Researcher: The target is a bacterial DUF5619 domain-containing protein, with this sequence: MKIDNRQDVIDSRDIIERIEELEELEELEELEKEEIETLKDVAEQCSDYAADWEYGETLIRDTYFKEYAIELAHDCCEMPENPSWPHHHIDWDAAAEELQMDYLMVNYDGVEYWIR

The starting design is a 94-residue minibinder: SRELTPEQRKLRRLIDFISVLYPRALRRARRRGREGGRVRDEDVERLARELERARSPREMVRIVLRYFERYPSAESLERIARAAKAVARRKMAQ

Modelled complex:
Amino acid sequence: MKIDNRQDVIDSRDIIERIEELEELEELEELEKEEIETLKDVAEQCSDYAADWEYGETLIRDTYFKEYAIELAHDCCEMPENPSWPHHHIDWDAAAEELQMDYLMVNYDGVEYWIR
Amino acid sequence: SRELTPEQRKLRRLIDFISVLYPRALRRARRRGREGGRVRDEDVERLARELERARSPREMVRIVLRYFERYPSAESLERIARAAKAVARRKMAQ
Repeated sequence: MKIDNRQDVIDSRDIIERIEELEELEELEELEKEEIETLKDVAEQCSDYAADWEYGETLIRDTYFKEYAIELAHDCCEMPENPSWPHHHIDWDAAAEELQMDYLMVNYDGVEYWIR
Repeated sequence: SRELTPEQRKLRRLIDFISVLYPRALRRARRRGREGGRVRDEDVERLARELERARSPREMVRIVLRYFERYPSAESLERIARAAKAVARRKMAQ
């Protein structure tokens, strides 16, 4: 299983499973030692905040968060499928920033992710 | 490693959004000074049935918001949010 900080969206359960895989090895190579340390650091940043960590929480890369918010709005909010006036004037930067107030920023090896 | 279908991605986003809506509903209820009836087990069961029949995440949000409005106590809001996430997770598994 491969997890890295280039993915736009990460499931917390995949982080948990990868840590368990690495812990089952009798001896870790240097890169694997770095990997498990990094993943445990991510989990530690999330552990007191994300109540559903073990059940699946979504980590959203900072560079993807605005697109995620737009998709969320189309799926869950009263948005027309093909927006016209006035809906095409929505300030998505402002909308995403307000949504982010409900999220915690975490650092995954130098890359910012958002989790709630 | 988790490949989700388009429909499963919508449900994942719905689960996340319910977690956003719950604390907002709690703040609204506290600000308005509302005391409402407590949600009971048969109310939660009815909520789950309504959510199972819903045709879209948008419809599921409408249902959740209606229950939040009717049962504004902190305990009820948490139970409603938790039940709705459980239904969404079950739909993802289908």

Where do they meet?

Modeller: Every structure and binding effect here is inferred by computation, not observed. The binder's first helix lies across target Tyr68, Leu72, Cys76, Leu99 and Tyr103, among acidic residues such as Glu71, Asp75 and Asp102. Its third helix meets the target from His74 to Met79, its fourth reaches Asp52, and its N-terminal loop sits by Asp11, Asp14 and Glu17. Each mutant is compared with the parent sequence, meaning the best design so far.

Researcher: What happens with binder Arg12 to Asp, in the first helix, and Arg62 to Lys, in the third?

Modeller: The mutant underperforms in silico. Asp12 keeps the hydrogen bond to target Thr58, but trades a like-charge neighbour, target Arg13, for another, target Asp11. Lys62 preserves the salt bridge to target Glu78, while binder Asp16 shifts from target Thr58 to Tyr103. Adding acid beside an acidic surface may be the cost, though the two changes cannot be separated.

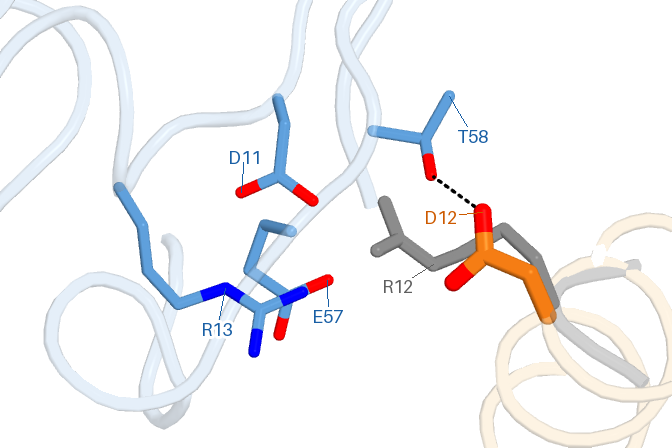
Arg12 to Asp near target Asp11, Arg13, Glu57 and Thr58, with the old side chain gray, the new one orange and target residues blue. These views use one predicted model apiece and draw its polar contacts as dashes; a bond that most other predictions lack is treated as absent in the text.

Researcher: And Val20 to His, in the first helix, with Arg89 to His, in the fourth?

Modeller: Predicted affinity is about level, so the parent sequence stays. Val20 packs against target Leu99, Asp102 and Tyr103; histidine holds on to Leu99 and hydrogen-bonds to Asp102. His89 gives up the salt bridge to target Asp52. Either both changes are mild or they offset each other.

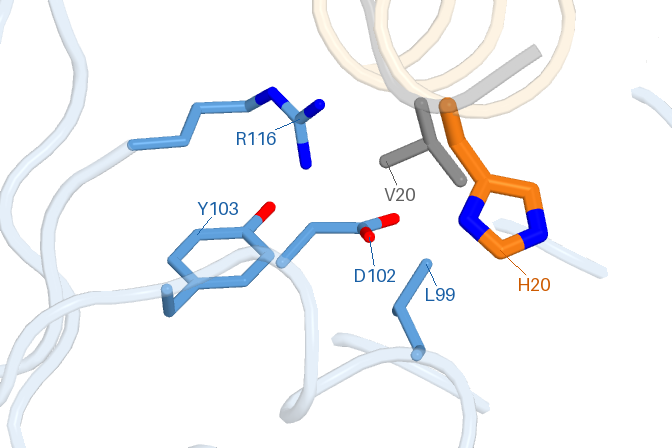
Val20 to His, with target Leu99, Asp102, Tyr103 and Arg116.

Researcher: What about Lys85 to Arg, also in the fourth helix?

Modeller: It is predicted to be tolerated, without a gain. Lysine forms a salt bridge with target Asp52, whereas arginine only grazes it, which suggests that this pairing contributes little.

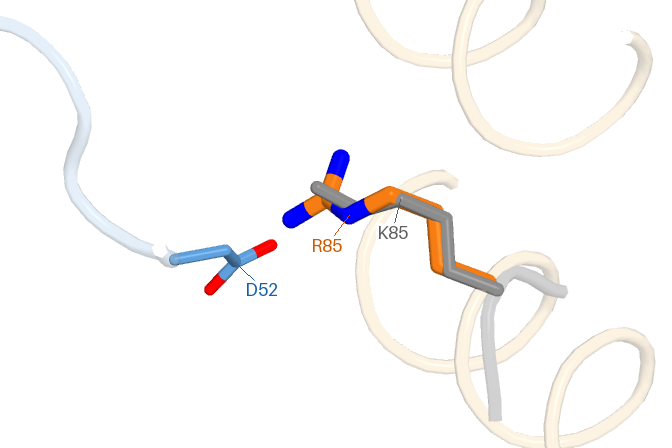
Lys85 to Arg beside target Asp52.

Researcher: How do Arg2 to Glu, in the N-terminal loop, and Phe17 to Met, in the first helix, fare together?

Modeller: The calculation disfavors them. Arg2 makes salt bridges with target Asp11, Asp14 and Glu17, while glutamate, sharing their charge, finds no lasting contact. Met17 still lies against target Leu72 and Cys76 but loses Cys77, which the ring reaches. Either loss could be responsible.

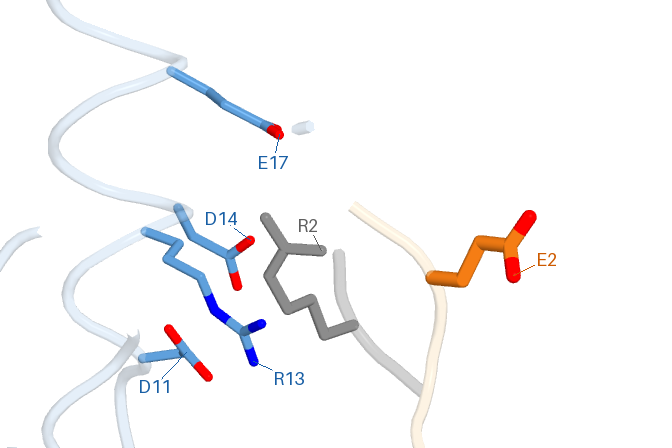
Arg2 to Glu, with target Asp11, Arg13, Asp14 and Glu17.

Researcher: Does Lys10 to His, in the first helix, make a difference?

Modeller: Predicted affinity falls. Both side chains rest against target Asp75, and histidine even adds a hydrogen bond to it, although binder Val20 loses touch with target Asp102. Perhaps a long, positive side chain suits this acidic spot better than a mostly neutral ring.

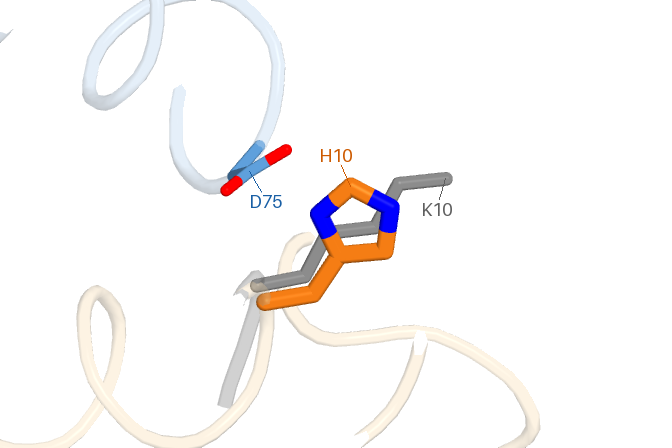
Lys10 to His beside target Asp75.

Researcher: What does Val20 to Asp do on its own?

Modeller: It is predicted to destabilize the complex. Aspartate packs against target Leu99 and Tyr103, hydrogen-bonds to Tyr103 and forms a salt bridge with Arg116. Those gains may not repay the cost of stripping water from a charge and placing it near target Asp102. Binder Arg58 also loses its backbone hydrogen bond with target Asp75.

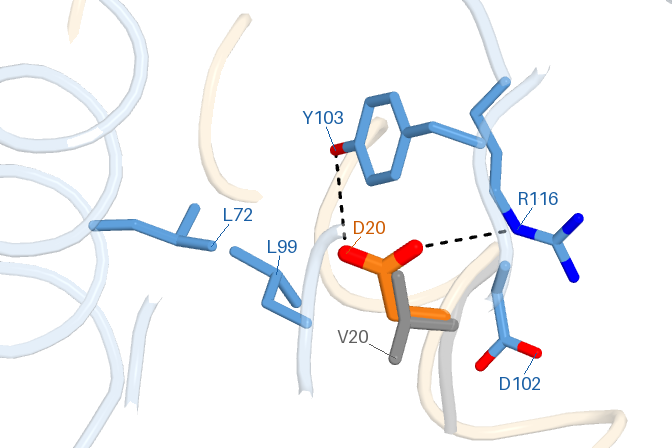
Val20 to Asp among target Leu72, Leu99, Asp102, Tyr103 and Arg116.

Researcher: And binder Arg13 to Phe, in the first helix?

Modeller: This mutant underperforms in silico. The ring packs against target Tyr68, Glu71 and Leu72, as arginine does, but the salt bridges to Glu71 and Asp75 vanish, and binder Leu14 comes away from target Cys76. A rigid, nonpolar ring may fit this partly polar edge poorly.

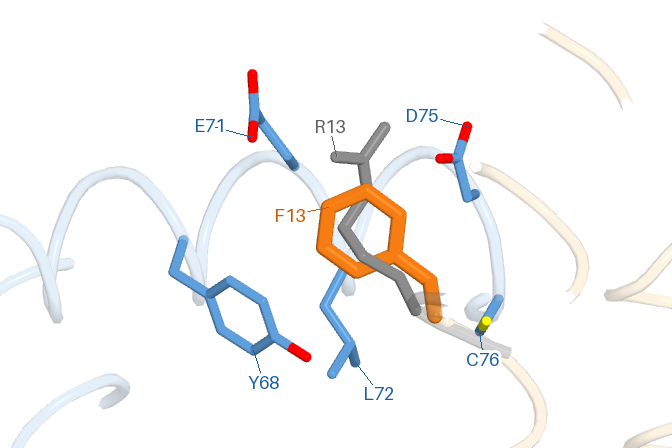
Binder Arg13 to Phe, with target Tyr68, Glu71, Leu72, Asp75 and Cys76.

Researcher: What is the outcome for Val61 to Asp, in the third helix?

Modeller: It is predicted to be severely damaging. Valine sits against target Cys76, and with aspartate there the binder can no longer be placed reliably on the target. A charge in this nonpolar contact probably disrupts the interface, the binder's own helix packing, or both.

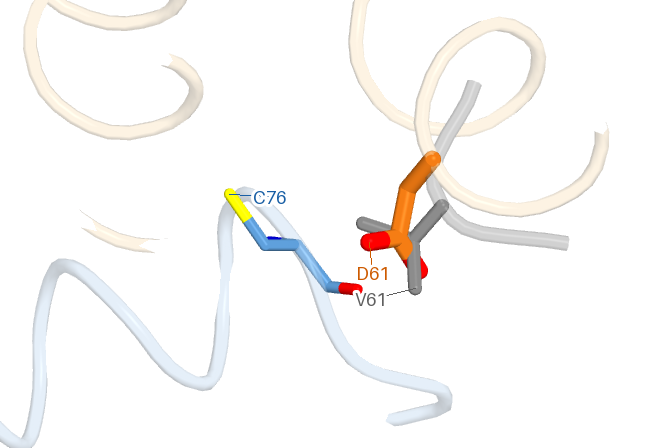
Val61 to Asp at target Cys76.

Researcher: How about Ser19 to Gly, in the first helix?

Modeller: Predicted affinity rises, and this becomes the parent sequence. Serine packs against target Arg116 and has a backbone hydrogen bond to it, whereas glycine hardly meets it. The contacts do not explain the gain, especially as glycine usually weakens helices. Removing the side chain might ease crowding at the target's C-terminus.

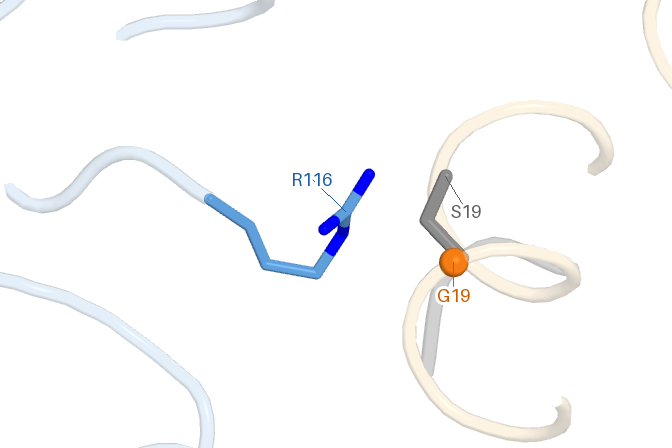
Ser19 to Gly beside target Arg116.

Researcher: What about Phe17 to Tyr together with Pro23 to Ala, further along that helix?

Modeller: The calculation favors the pair, and both are carried forward. Tyrosine covers target Leu72, Cys76 and Cys77 just as phenylalanine does. Pro23 has no consistent target contact, and alanine only brushes Asp102 and Arg116. Replacing proline could make the helix more regular, but this mutant alone cannot assign the credit.

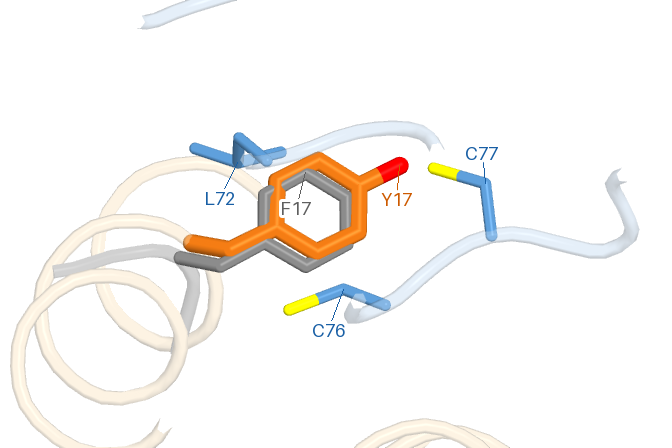
Phe17 to Tyr against target Leu72, Cys76 and Cys77.

Researcher: And Arg12 to Val with Arg89 to Phe?

Modeller: They are predicted to be tolerated, and the parent sequence is unchanged. Arg12 now makes only glancing contact with target Thr58 and Tyr68, as does valine. Phe89 exchanges the salt bridge to target Asp52 for packing against Tyr55, possibly an even trade.

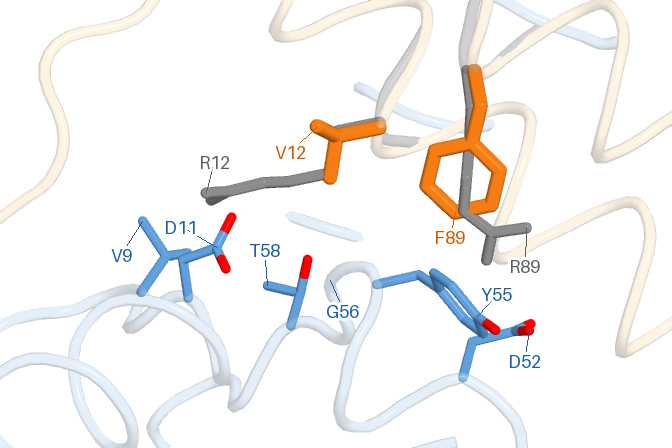
Arg89 to Phe and Arg12 to Val, with target Asp11, Asp52, Tyr55, Gly56 and Thr58.

Researcher: What follows from Asp16 to His, in the first helix?

Modeller: Predicted affinity drops. Aspartate hydrogen-bonds to target Tyr68 and Tyr103, despite lying near the like-charged Glu57. Histidine bonds to Glu57 and Tyr68 and packs against Thr58, but lets go of Tyr103. Linking the tyrosines seems to matter more than relieving the repulsion.

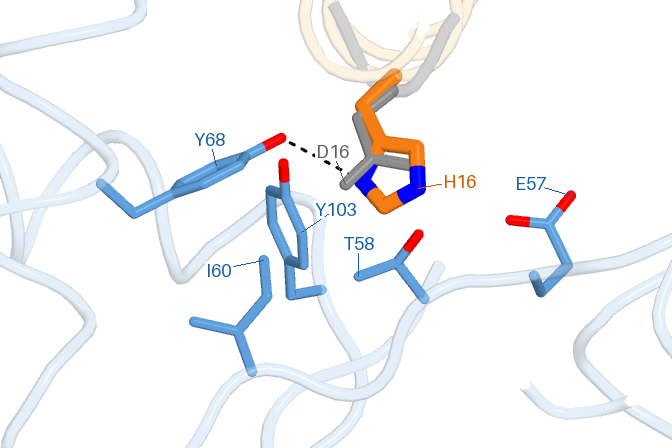
Asp16 to His among target Glu57, Thr58, Ile60, Tyr68 and Tyr103.

Researcher: What about Lys10 to Arg?

Modeller: The calculation is indifferent, so lysine stays. Arginine leans on target Asp75 in the same way. Taken with the histidine result, this suggests that a long, basic side chain suits the position.

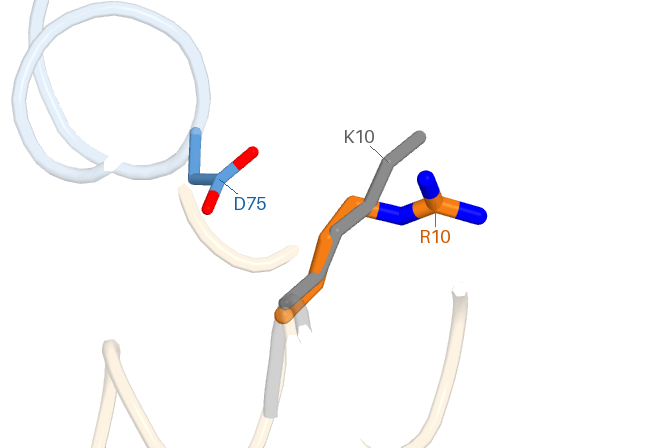
Lys10 to Arg beside target Asp75.

Researcher: And Val20 to Ala?

Modeller: That is predicted to be damaging. In the current parent sequence, valine touches target Leu99, Asp102, Tyr103 and Arg116, and alanine retains only Asp102. Binder Asp16 also loses its hydrogen bond to target Tyr103. Alanine is probably too small to fill the space.

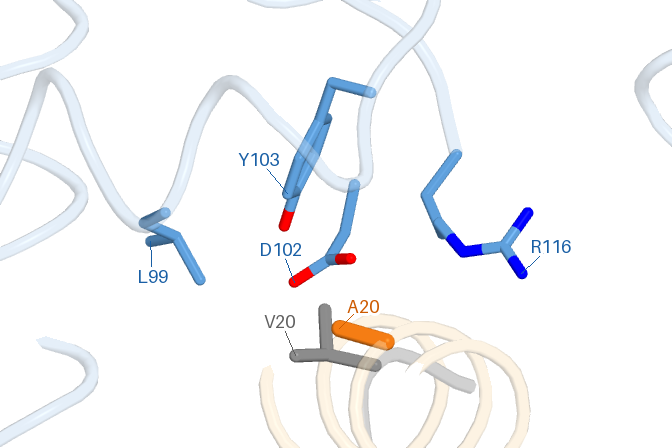
Val20 to Ala, with target Leu99, Asp102, Tyr103 and Arg116.

Researcher: How does Ser1 to Met do, at the binder's N-terminus?

Modeller: Predicted affinity hardly moves, and serine is kept. Both side chains merely skim the target near Gln7 and Asp14, so the added nonpolar surface apparently finds little to bury itself against.

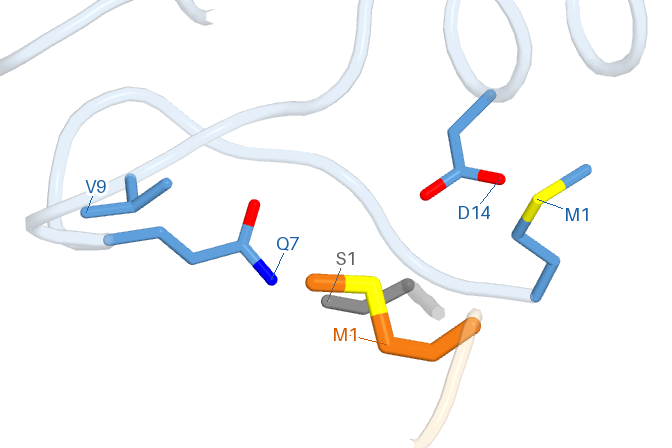
Ser1 to Met near target Met1, Gln7, Val9 and Asp14.

Researcher: What happens with Tyr17 to Phe?

Modeller: It is neutral in silico, so tyrosine remains. Either ring covers target Leu72, Cys76 and Cys77. The hydroxyl appears dispensable, which points to Pro23 to Ala as the likelier source of the earlier paired gain.

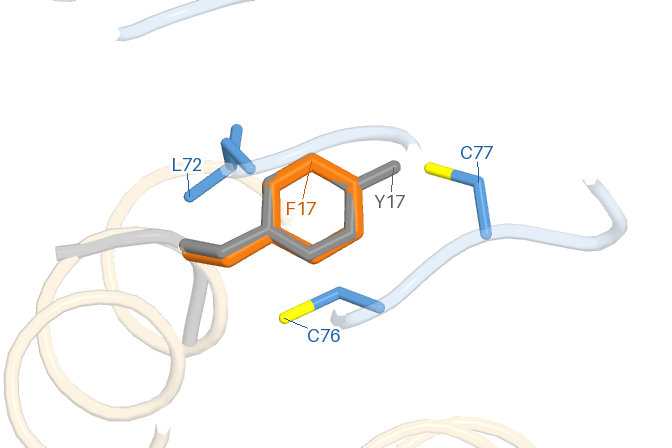
Tyr17 to Phe against target Leu72, Cys76 and Cys77.

Researcher: And binder Arg13 to Glu?

Modeller: The charge reversal is predicted to be tolerated, though it is not adopted. Glutamate loses the salt bridge to target Asp75 and packs against Tyr68, Glu71 and Asp75, despite sharing the charge of both acids. Binder Arg9 forms a salt bridge with target Asp75 instead, which may compensate. Lost charge alone is therefore a doubtful explanation for the phenylalanine result, although the parent sequence differs.

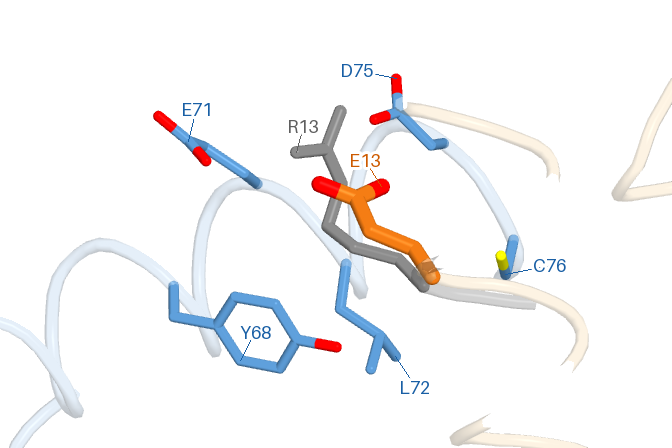
Binder Arg13 to Glu, with target Tyr68, Glu71, Leu72, Asp75 and Cys76.

Researcher: What does Arg12 to Met do?

Modeller: It outperforms the parent sequence in silico and is carried forward. Where arginine just grazes target Thr58 and Tyr68, methionine settles against Gly56 and Glu57. Binder Arg58 also gains contact with target Met79. A long, flexible, uncharged side chain seems to find packing that the shorter valine and aspartate miss.

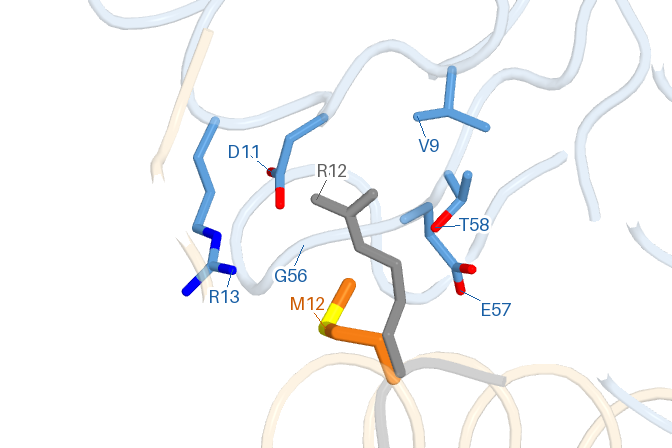
Arg12 to Met, with target Asp11, Arg13, Gly56, Glu57 and Thr58.

Researcher: Which design comes out best overall?

Modeller: The one combining Arg12 to Met, Phe17 to Tyr, Ser19 to Gly and Pro23 to Ala. It outperforms the starting design in silico by a wide margin, and its interface is predicted with confidence. Its sequence is: SRELTPEQRKLMRLIDYIGVLYARALRRARRRGREGGRVRDEDVERLARELERARSPREMVRIVLRYFERYPSAESLERIARAAKAVARRKMAQ

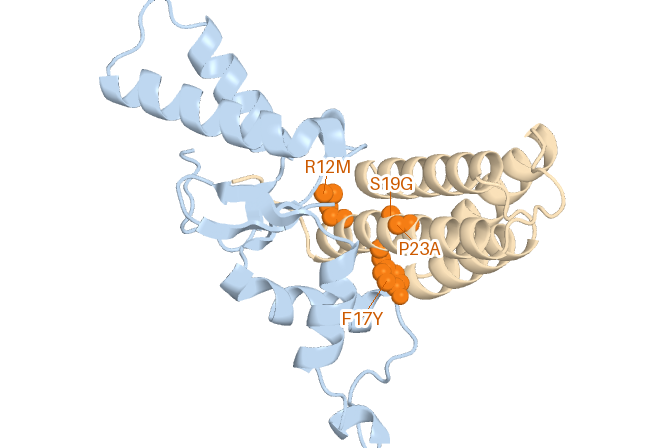
The whole final complex, with the target pale blue, the binder pale orange and side chains that differ from the start as orange spheres.

Researcher: So what does this target want from a binder?

Modeller: The predictions favor nonpolar packing at the centre: an aromatic ring at binder position 17 over target Leu72, Cys76 and Cys77, valine at 61 against Cys76, and a side chain at least as large as valine at 20 against Leu99. They also favor aspartate at binder position 16, linking target Tyr68 and Tyr103, methionine at 12, glycine at 19 and probably alanine over proline at 23.

Around that centre, the favored design meets the target's acids with basic residues, including lysine or arginine at position 10 and Arg2, whose contribution is never isolated. Binder Arg58 hydrogen-bonds to the target backbone at His74, Cys77 and Met79, but is never varied. Binder positions 1, 85 and 89 look forgiving.

The calculation disfavors aspartate at binder position 61 above all, as well as aspartate or alanine at 20, phenylalanine at 13, and histidine at 10 or 16. An extra hydrogen bond or salt bridge does not by itself raise predicted affinity here.